# Fitting a nanobody to an IPExxxVDY family protein

How does a binder grip a surface where opposite charges, greasy side chains and backbone hydrogen-bonding groups lie close together? That is the problem posed by this site on an IPExxxVDY family protein from Tunicatimonas, where strands meet a helix and loops. All structures and effects here come from prediction rather than measurement, and real binding may differ.

The target, possibly one domain of the protein: MRTSLDISFQYDFVLFGINSPVKEYKLAWLLNQTCICHFKKDQDITLNKDGAATVSFTHYRYQRASQVWRLLENRPSESGLPDIYLMPELSEWNFLLWLHDPGEHISLSQLQQNLKTIPDIESFSQISVDLLANKDNLLF

The starting nanobody: QVQLVESGGGLVQPRGSLRLSCAASGFDIENYRLSWYRQAPGKEREMVSTIGIDGVGTNYSDSVKGRFTISRDNAKNTVYLHMNSLKPEDTAVYYCNAGGGRNSPWGQGTQVTVSS

Folding the sequences together gives this model.
């Protein structure tokens, strides 16, 4: 968690919610086929819950030059865990697509057109990050 | 608030036609797969038709294939079901849904009754 002085830092990523009934590895594969990216599994994202248990979330990563793309499962990677979310206020989305592109090389309109062609995606939406209570969970 | 409102149902004679509408409010349907379902009394809700996010991938249950046509108008935030050659077996309450039911509530539906 960042301090109040972190207000001077910029949150310079774009976020999409994605709903899909497929497993995370299948969604990563579908994105690689359709969106000119090469997601590879990376270390899980971990959260500490009030000093008790660590909770992990599945994470795929792609980097090209200054661009970083992350595909994140919004529910824990281990089965049988309680309803804990990486982003609780986004619980309607079971996947998050996180994009950092300081050079503005990604056409977001083309990305969205590509997402529309994937039959296993039931819905998606760009999410405004300004009002997210837990956006510090998405600082990498 | 997210809401789906079905309309256009009614009483119609066999071999008649109806056009159902489903208007969405509180969200834009543009990036959602859209579906029609129906439920006859004492029966489970069943899928009737789906239309993909891009409007190309349409699917129909075998019982309605060739008689029903799903379409979407994103500018009006509305999905349609054009029903032709109606049969008494089509009698049901018809519901629309966005995103396979995961992200949206069900509306009250619109009653279609096919009888003499």
């Amino acid at each position: 968690m960042r301090t109040s002085l972190d207000i001077s830092f910029q949150y310079d990523f774009v976020l999409f919610g994605i709903n899909s009934p497929v497993k995370e590895y299948k969604l990563a594969w579908l994105l690689n086929q359709t969106c000119i990216c090469h997601f590879k599994k990376d270390q899980d994202i971990t959260l500490n819950k009030d000093g008790a248990a660590t909770v992990s979330f599945t994470h795929y990563r792609y980097q090209r030059a200054s661009q970083v793309w992350r595909l994140l499962e919004n529910r824990p990677s281990e089965s049988g865990l309680p309803d804990i979310y990486l982003m609780p206020e986004l619980s309607e989305w079971n996947f998050l697509l996180w994009l950092h592109d300081p050079g503005e090389h990604i056409s977001l309109s083309q990305l969205q057109q590509n997402l529309k062609t994937i039959p296993d995606i039931e819905s998606f939406s760009q999410i405004s990050v300004d009002l997210l209570a837990n956006k510090d969970n998405l600082l990498f | 608030q997210v809401q789906l409102v079905e309309s256009g149902g009614g009483l119609v004679q066999p071999r008649g036609s109806l056009r159902l509408s489903c208007a969405a409010s509180g969200f834009d349907i543009e990036n959602y797969r859209l579906s029609w379902y129906r439920q006859a009394p004492g029966k489970e809700r069943e899928m009737v038709s789906t239309i993909g996010i891009d409007g190309v991938g349409t699917n129909y249950s075998d019982s309605v294939k060739g008689r029903f046509t799903i379409s979407r108008d994103n500018a009006k935030n509305t999905v349609y079901l054009h029903m032709n050659s109606l049969k008494p077996e089509d009698t049901a309450v018809y519901y629309c849904n966005a995103g396979g039911g995961r992200n949206s509530p069900w509306g009250q539906g619109t009653q279609v009754t096919v009888s003499s």

Numbering is sequential along each chain, not by an antibody scheme. Every mutation is in the nanobody, and each design is compared with the baseline, the best design so far.

At the start, CDR1 lies along a target strand, with N31 and R33 making backbone-to-backbone hydrogen bonds to target F124 and E122, and Y32 resting against target S123. Binder E30 forms a salt bridge with the target's helical K116, while I53 of CDR2 nestles against target K116, I121 and F124.

## Design 1: R33G

Problem: What happens when this CDR1 arginine becomes glycine?

Solution: Predicted affinity falls sharply, and no reliable pose emerges. R33 lies against target E122 and hydrogen-bonds to the backbone of target P119. Glycine could still pair through its backbone, so the missing side chain or added flexibility probably causes the loss.

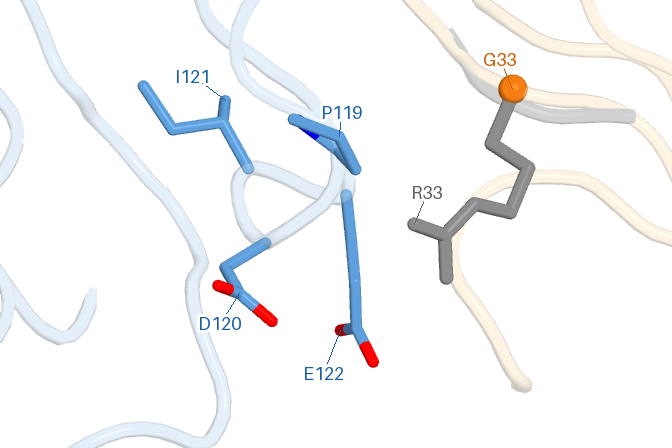
R33G laid onto the earlier pose near target P119 and E122, with the old side chain gray, the new one orange and target residues blue. Dashes in these pictures mark polar contacts in a single prediction; the text counts only contacts that most of the models share.

## Design 2: N103L

Problem: How does leucine fare in place of a CDR3 asparagine?

Solution: It comes out behind in the prediction, with an uncertain pose. N103 has no steady target contact in this baseline, so the contacts offer no explanation.

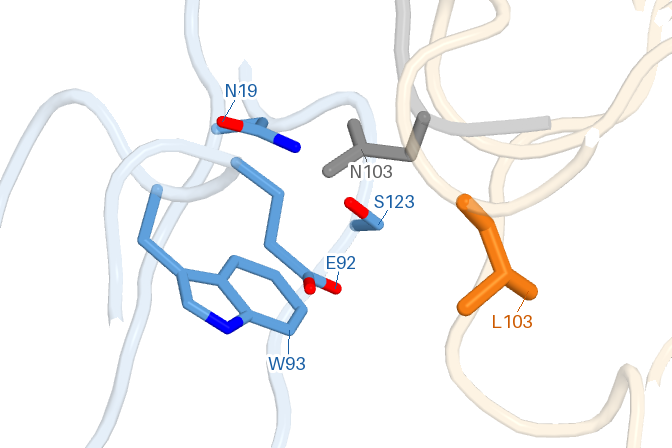
N103L with target N19, E92, W93 and S123.

## Design 3: G52T

Problem: What does replacing a CDR2 glycine with threonine do?

Solution: It is predicted to boost binding, and G52T enters the baseline. Neither residue touches the target steadily here. Threonine may stiffen the loop beside binder I53, though the contacts cannot confirm that.

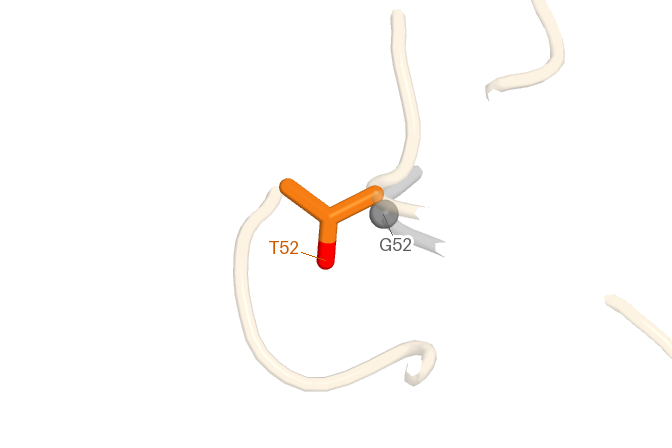
G52T, with no target residue close enough to be drawn.

## Design 4: I53L, D54T, N103D

Problem: How do two CDR2 substitutions combine with a new CDR3 acid?

Solution: The predicted effect is negative. L53 retains target K116 and F124 but loses I121, while T54 leans on K116 as D54 does. Binder N103, which now rests against target E92, gives way to an aspartate that only grazes it. A poorer hydrophobic fit or less suitable charges could each be responsible.

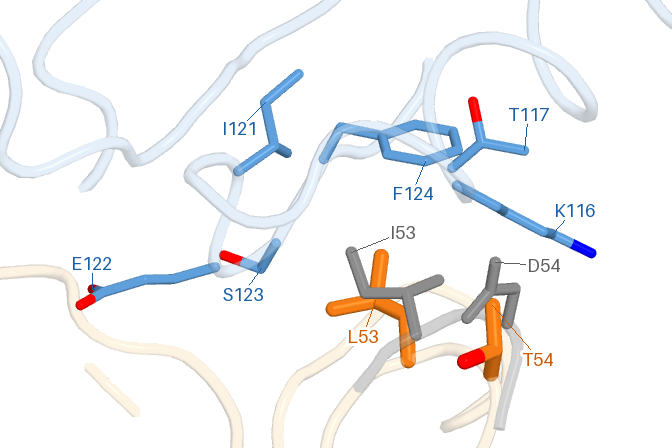
I53L and D54T with target K116, I121 and F124.

## Design 5: E30Y, Y32R, I53V

Problem: What follows from a new aromatic and a new positive charge in CDR1, plus a shorter side chain in CDR2?

Solution: The design comes out far behind in the prediction and has no dependable pose. It removes the acid paired with target K116, replaces the ring against target S123 and shortens the side chain reaching target I121 and F124. No single mutation can be blamed.

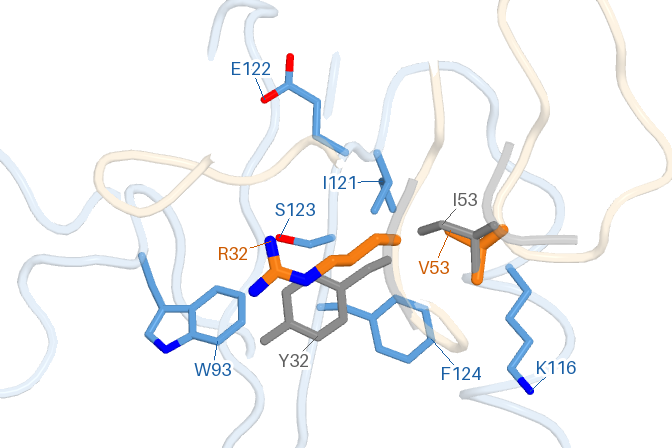
I53V and Y32R with target K116, I121, S123 and F124.

## Design 6: N31Q, I53K, N103V

Problem: What happens with glutamine in CDR1, lysine in CDR2 and valine in CDR3?

Solution: Together they are predicted to be strongly deleterious, and the pose is unreliable. In the baseline, N31 pairs with target F124 and N103 touches target E92. Lysine at 53 would bring a positive charge beside target K116 and the hydrophobic I121 and F124, a plausible mismatch that is not tested alone.

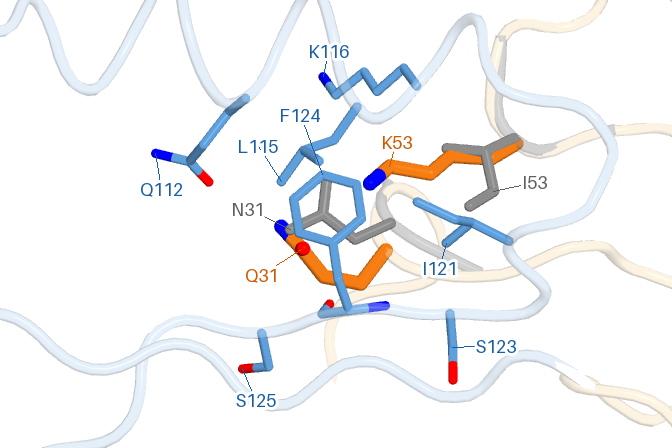
I53K and N31Q laid onto the earlier pose near target K116, I121 and F124.

## Design 7: R33K

Problem: Does it matter which positive side chain occupies CDR1 position 33?

Solution: Predicted affinity rises with lysine, so R33K is carried forward. Both residues lie against target E122 and pair with its backbone, leaving the gain unexplained by contacts. Lysine's slimmer tip may fit better while keeping the length and charge that glycine lacks.

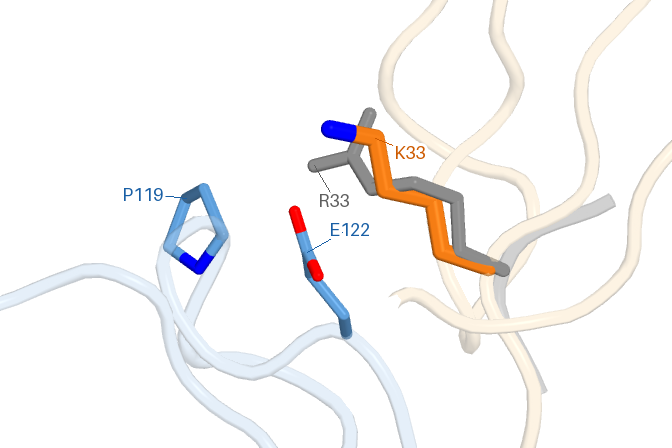
R33K with target P119 and E122.

## Design 8: D28T, G57T, G99S

Problem: What do three hydroxyl-bearing side chains, one in each CDR, contribute?

Solution: The combination is predicted to be neutral and is not kept. Binder positions 28 and 57 have no steady target contact before or after. Where G99 only brushes target E122 and S123, serine rests against E122 and hydrogen-bonds to S123. Extra contacts need not add up to a better design.

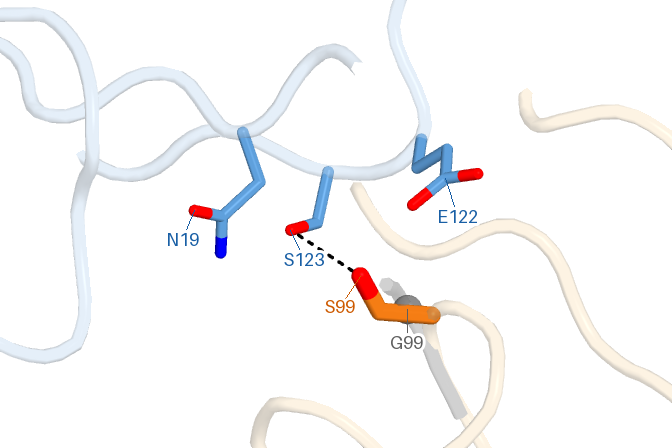
G99S with target N19, E122 and S123.

## Design 9: D28T, G99S, G100F

Problem: What if D28T and G99S are joined by a CDR3 phenylalanine?

Solution: The predicted effect is positive, and all three mutations join the baseline. The S99 backbone hydrogen-bonds to target N19 and S123, and the residue sits against target E122. T28 makes no steady contact, and F100 only skims target N19 and E92, where G100 skims E122.

Elsewhere, binder K33 gains a salt bridge with target E122, and I53 reaches that residue too. Binder R102 hydrogen-bonds to target S91 and is no longer near the like charge of target R75. Replacing adjacent glycines may settle CDR3 into a better shape. F100 cannot take sole credit, since the previous design also differs by G57T.

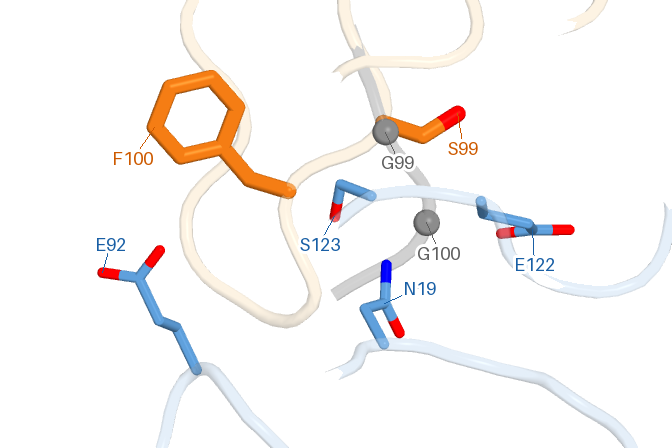
G99S and G100F with target N19, E92, E122 and S123.

## Design 10: G101A

Problem: What does a methyl group do at the next CDR3 glycine?

Solution: It is predicted to diminish binding. Alanine presses against target N19 and E92, which glycine barely reaches, and adds a backbone hydrogen bond with E92. However, binder R102 loses its contact with E92. The loop may need glycine's freedom to position that neighbor.

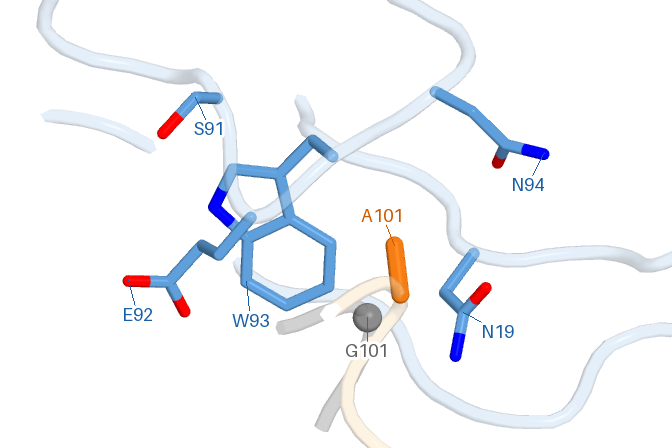
G101A with target N19, S91 and E92.

## Design 11: S99H

Problem: How does a larger polar residue fare at CDR3 position 99?

Solution: Predicted affinity holds about level, and serine stays. Histidine preserves the backbone bonds to target N19 and S123 and hydrogen-bonds to target E122. Binder K33 gains a bond to the target P119 backbone and F100 settles against target E92, while I53 loses touch with E122. These changes seem to balance.

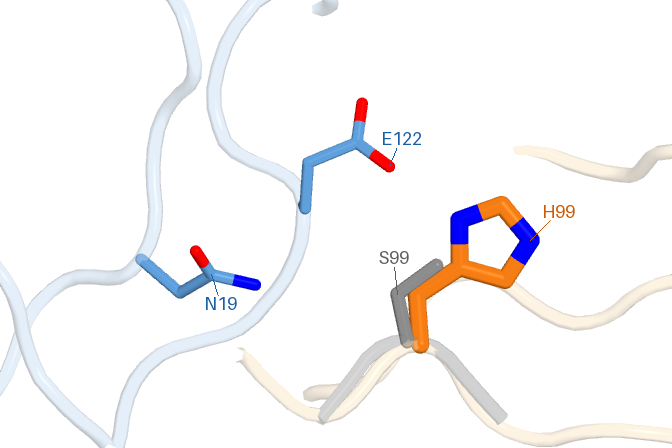
S99H with target N19 and E122.

## Design 12: E30D

Problem: What happens when this CDR1 acid is one carbon shorter?

Solution: The mutation is predicted to be neutral, so the baseline keeps E30. Aspartate gives up the salt bridge and makes only glancing contact with target K116. That bridge appears dispensable, at least while a negative charge remains nearby.

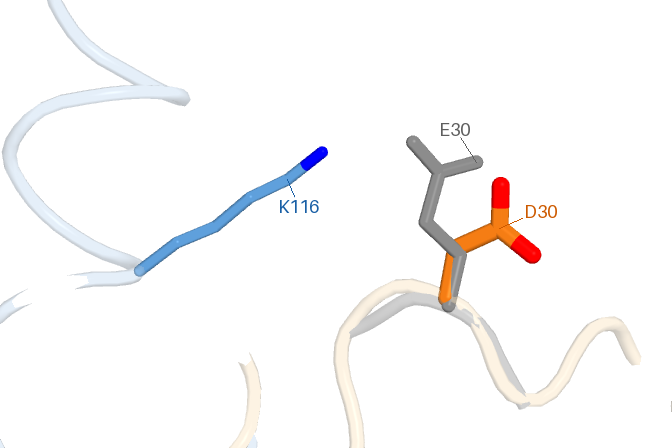
E30D with target K116.

## Design 13: N31Y, Y32F, D54W

Problem: How does a more aromatic surface across CDR1 and CDR2 perform?

Solution: Predicted affinity drops steeply, and the pose cannot be trusted. Large rings replace N31, against target F124, and D54, against target K116, while the ring beside target S123 loses its hydroxyl. Crowding is plausible, but the mutations cannot be separated.

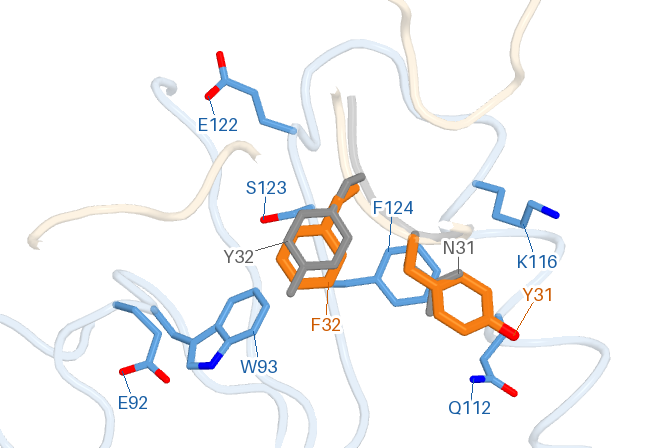
N31Y and Y32F with target K116, S123 and F124.

## Design 14: S99E

Problem: What does a negative charge do at CDR3 position 99?

Solution: The predicted effect is strongly negative. Glutamate sits close to the like charge of target E122 and keeps the backbone bond to target S123, but not to N19. Binder K33 loses its salt bridge, and R102 trades its bond to target S91 for a place near target R75. Repulsion probably unsettles the surrounding network.

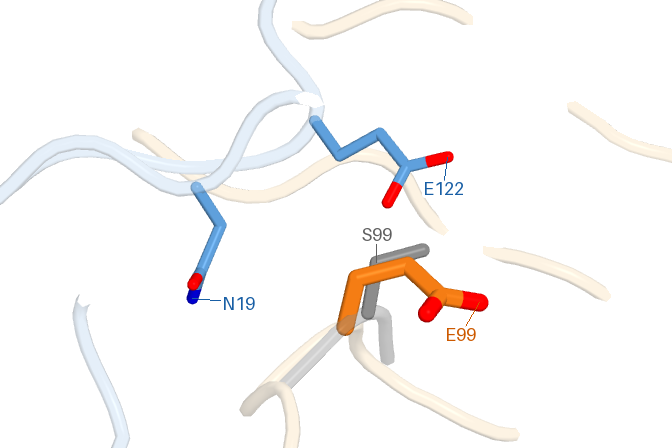
S99E with target N19 and E122.

## Design 15: E30D, Y32K, T52S

Problem: What if the shorter acid comes with a CDR1 lysine and a CDR2 serine?

Solution: This design lands far behind in the prediction. D30 hardly reaches target K116, and K32 only grazes target E122 and S123. S52 lacks the contact with target P119 that T52 makes in this baseline. The K33 salt bridge and the S99 bond to target N19 also vanish. Because E30D alone is neutral, suspicion falls on the other two mutations.

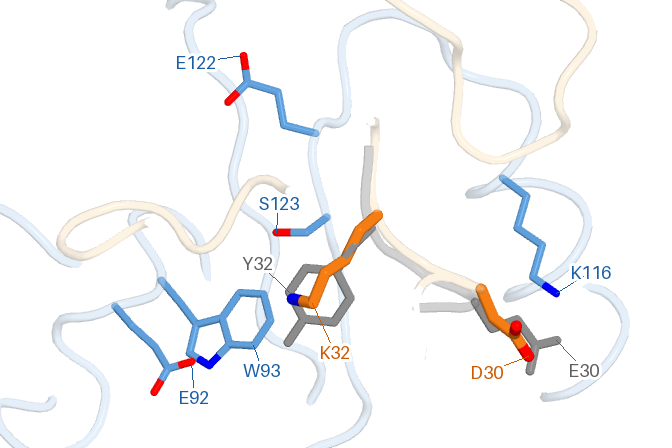
Y32K and E30D with target K116, E122 and S123.

## Design 16: E30R

Problem: What follows from reversing the charge at CDR1 position 30?

Solution: It is predicted to diminish binding greatly. Arginine scarcely meets target K116, and binder S99 loses its bond to target N19. Since aspartate also gives up the salt bridge without penalty, the likelier cause is a bulky positive group facing a lysine.

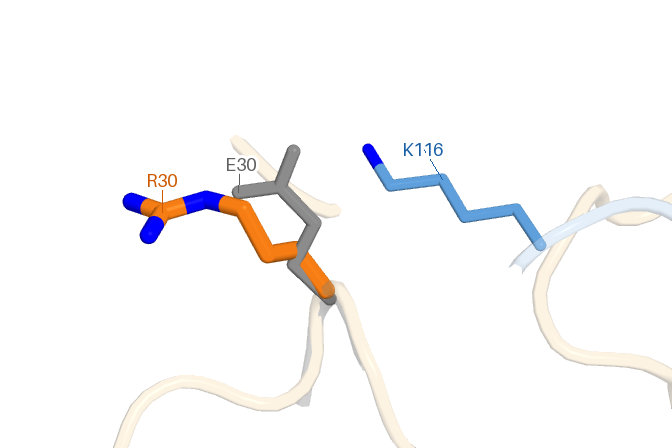
E30R with target K116.

## Design 17: Y32H

Problem: Can histidine stand in for this CDR1 tyrosine?

Solution: Predicted affinity falls a long way. Histidine still rests against target S123, but the K33 salt bridge and I53 contact with target E122 disappear, as does the S99 bond to target N19. Tyrosine may brace the neighboring loops in a way its direct contact does not reveal.

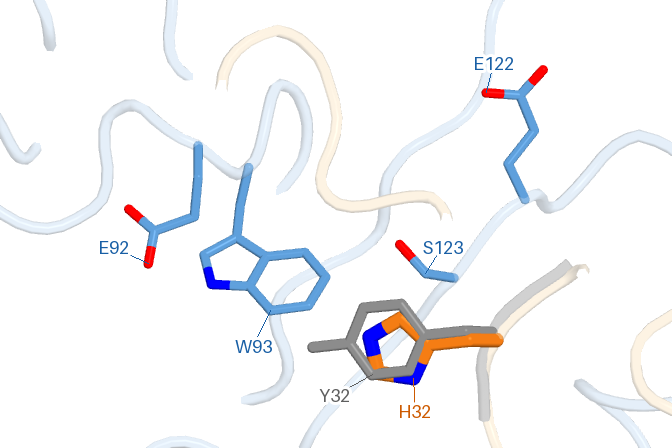
Y32H with target E92, W93, E122 and S123.

## Design 18: S99I

Problem: How does a branched hydrocarbon fare at CDR3 position 99?

Solution: It is predicted to be highly deleterious. Isoleucine keeps the contact with target E122 and the backbone bond to target S123, but loses the bond to N19. The K33 salt bridge goes, and binder R102 leaves target S91. Histidine is tolerated, so branching or greasiness beside an acid is a likelier problem than size.

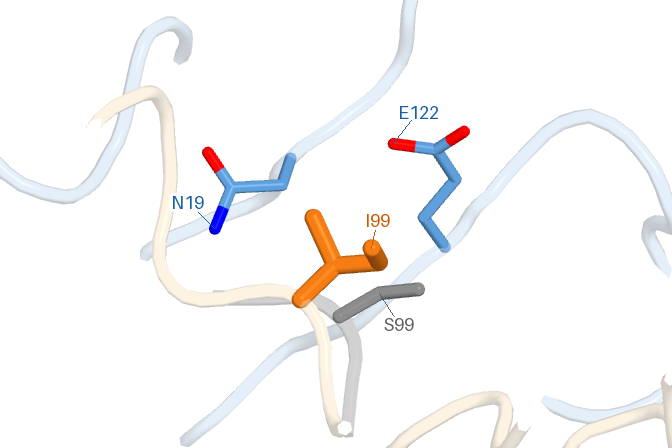
S99I with target N19 and E122.

## What this target wants

The best design overall is design 9, carrying D28T, R33K, G52T, G99S and G100F. It comes out far ahead of the start in the prediction, with a confidently modelled interface.

Its sequence: QVQLVESGGGLVQPRGSLRLSCAASGFTIENYKLSWYRQAPGKEREMVSTITIDGVGTNYSDSVKGRFTISRDNAKNTVYLHMNSLKPEDTAVYYCNASFGRNSPWGQGTQVTVSS

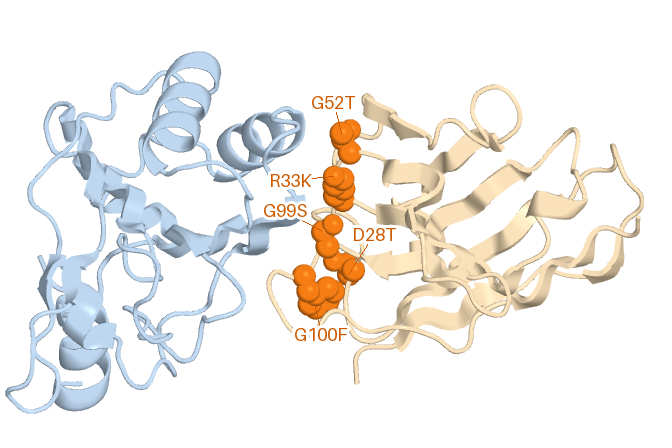
The final complex, with the target pale blue, the binder pale orange and side chains that differ from the start as orange spheres.

The predictions favor a CDR1 that pairs with the target strand through the backbones of N31 and K33, with tyrosine between them and lysine's charge meeting target E122. Position 30 suits either acid facing target K116. In CDR2, they favor threonine at 52, next to target P119. I53 fills the patch formed by target K116, I121 and F124, with D54 alongside, although neither is tested alone.

In CDR3, the predictions favor serine or histidine at 99, with its backbone bonded to target N19 and S123. F100 is supported only as part of a combination. Glycine at 101 and asparagine at 103 are best kept, flanking the R102 that reaches target S91 and E92.

The predictions disfavor like charges facing target K116 or E122, isoleucine at 99, glycine at 33 and histidine at 32. A new contact is worth little if it comes at the expense of those around it.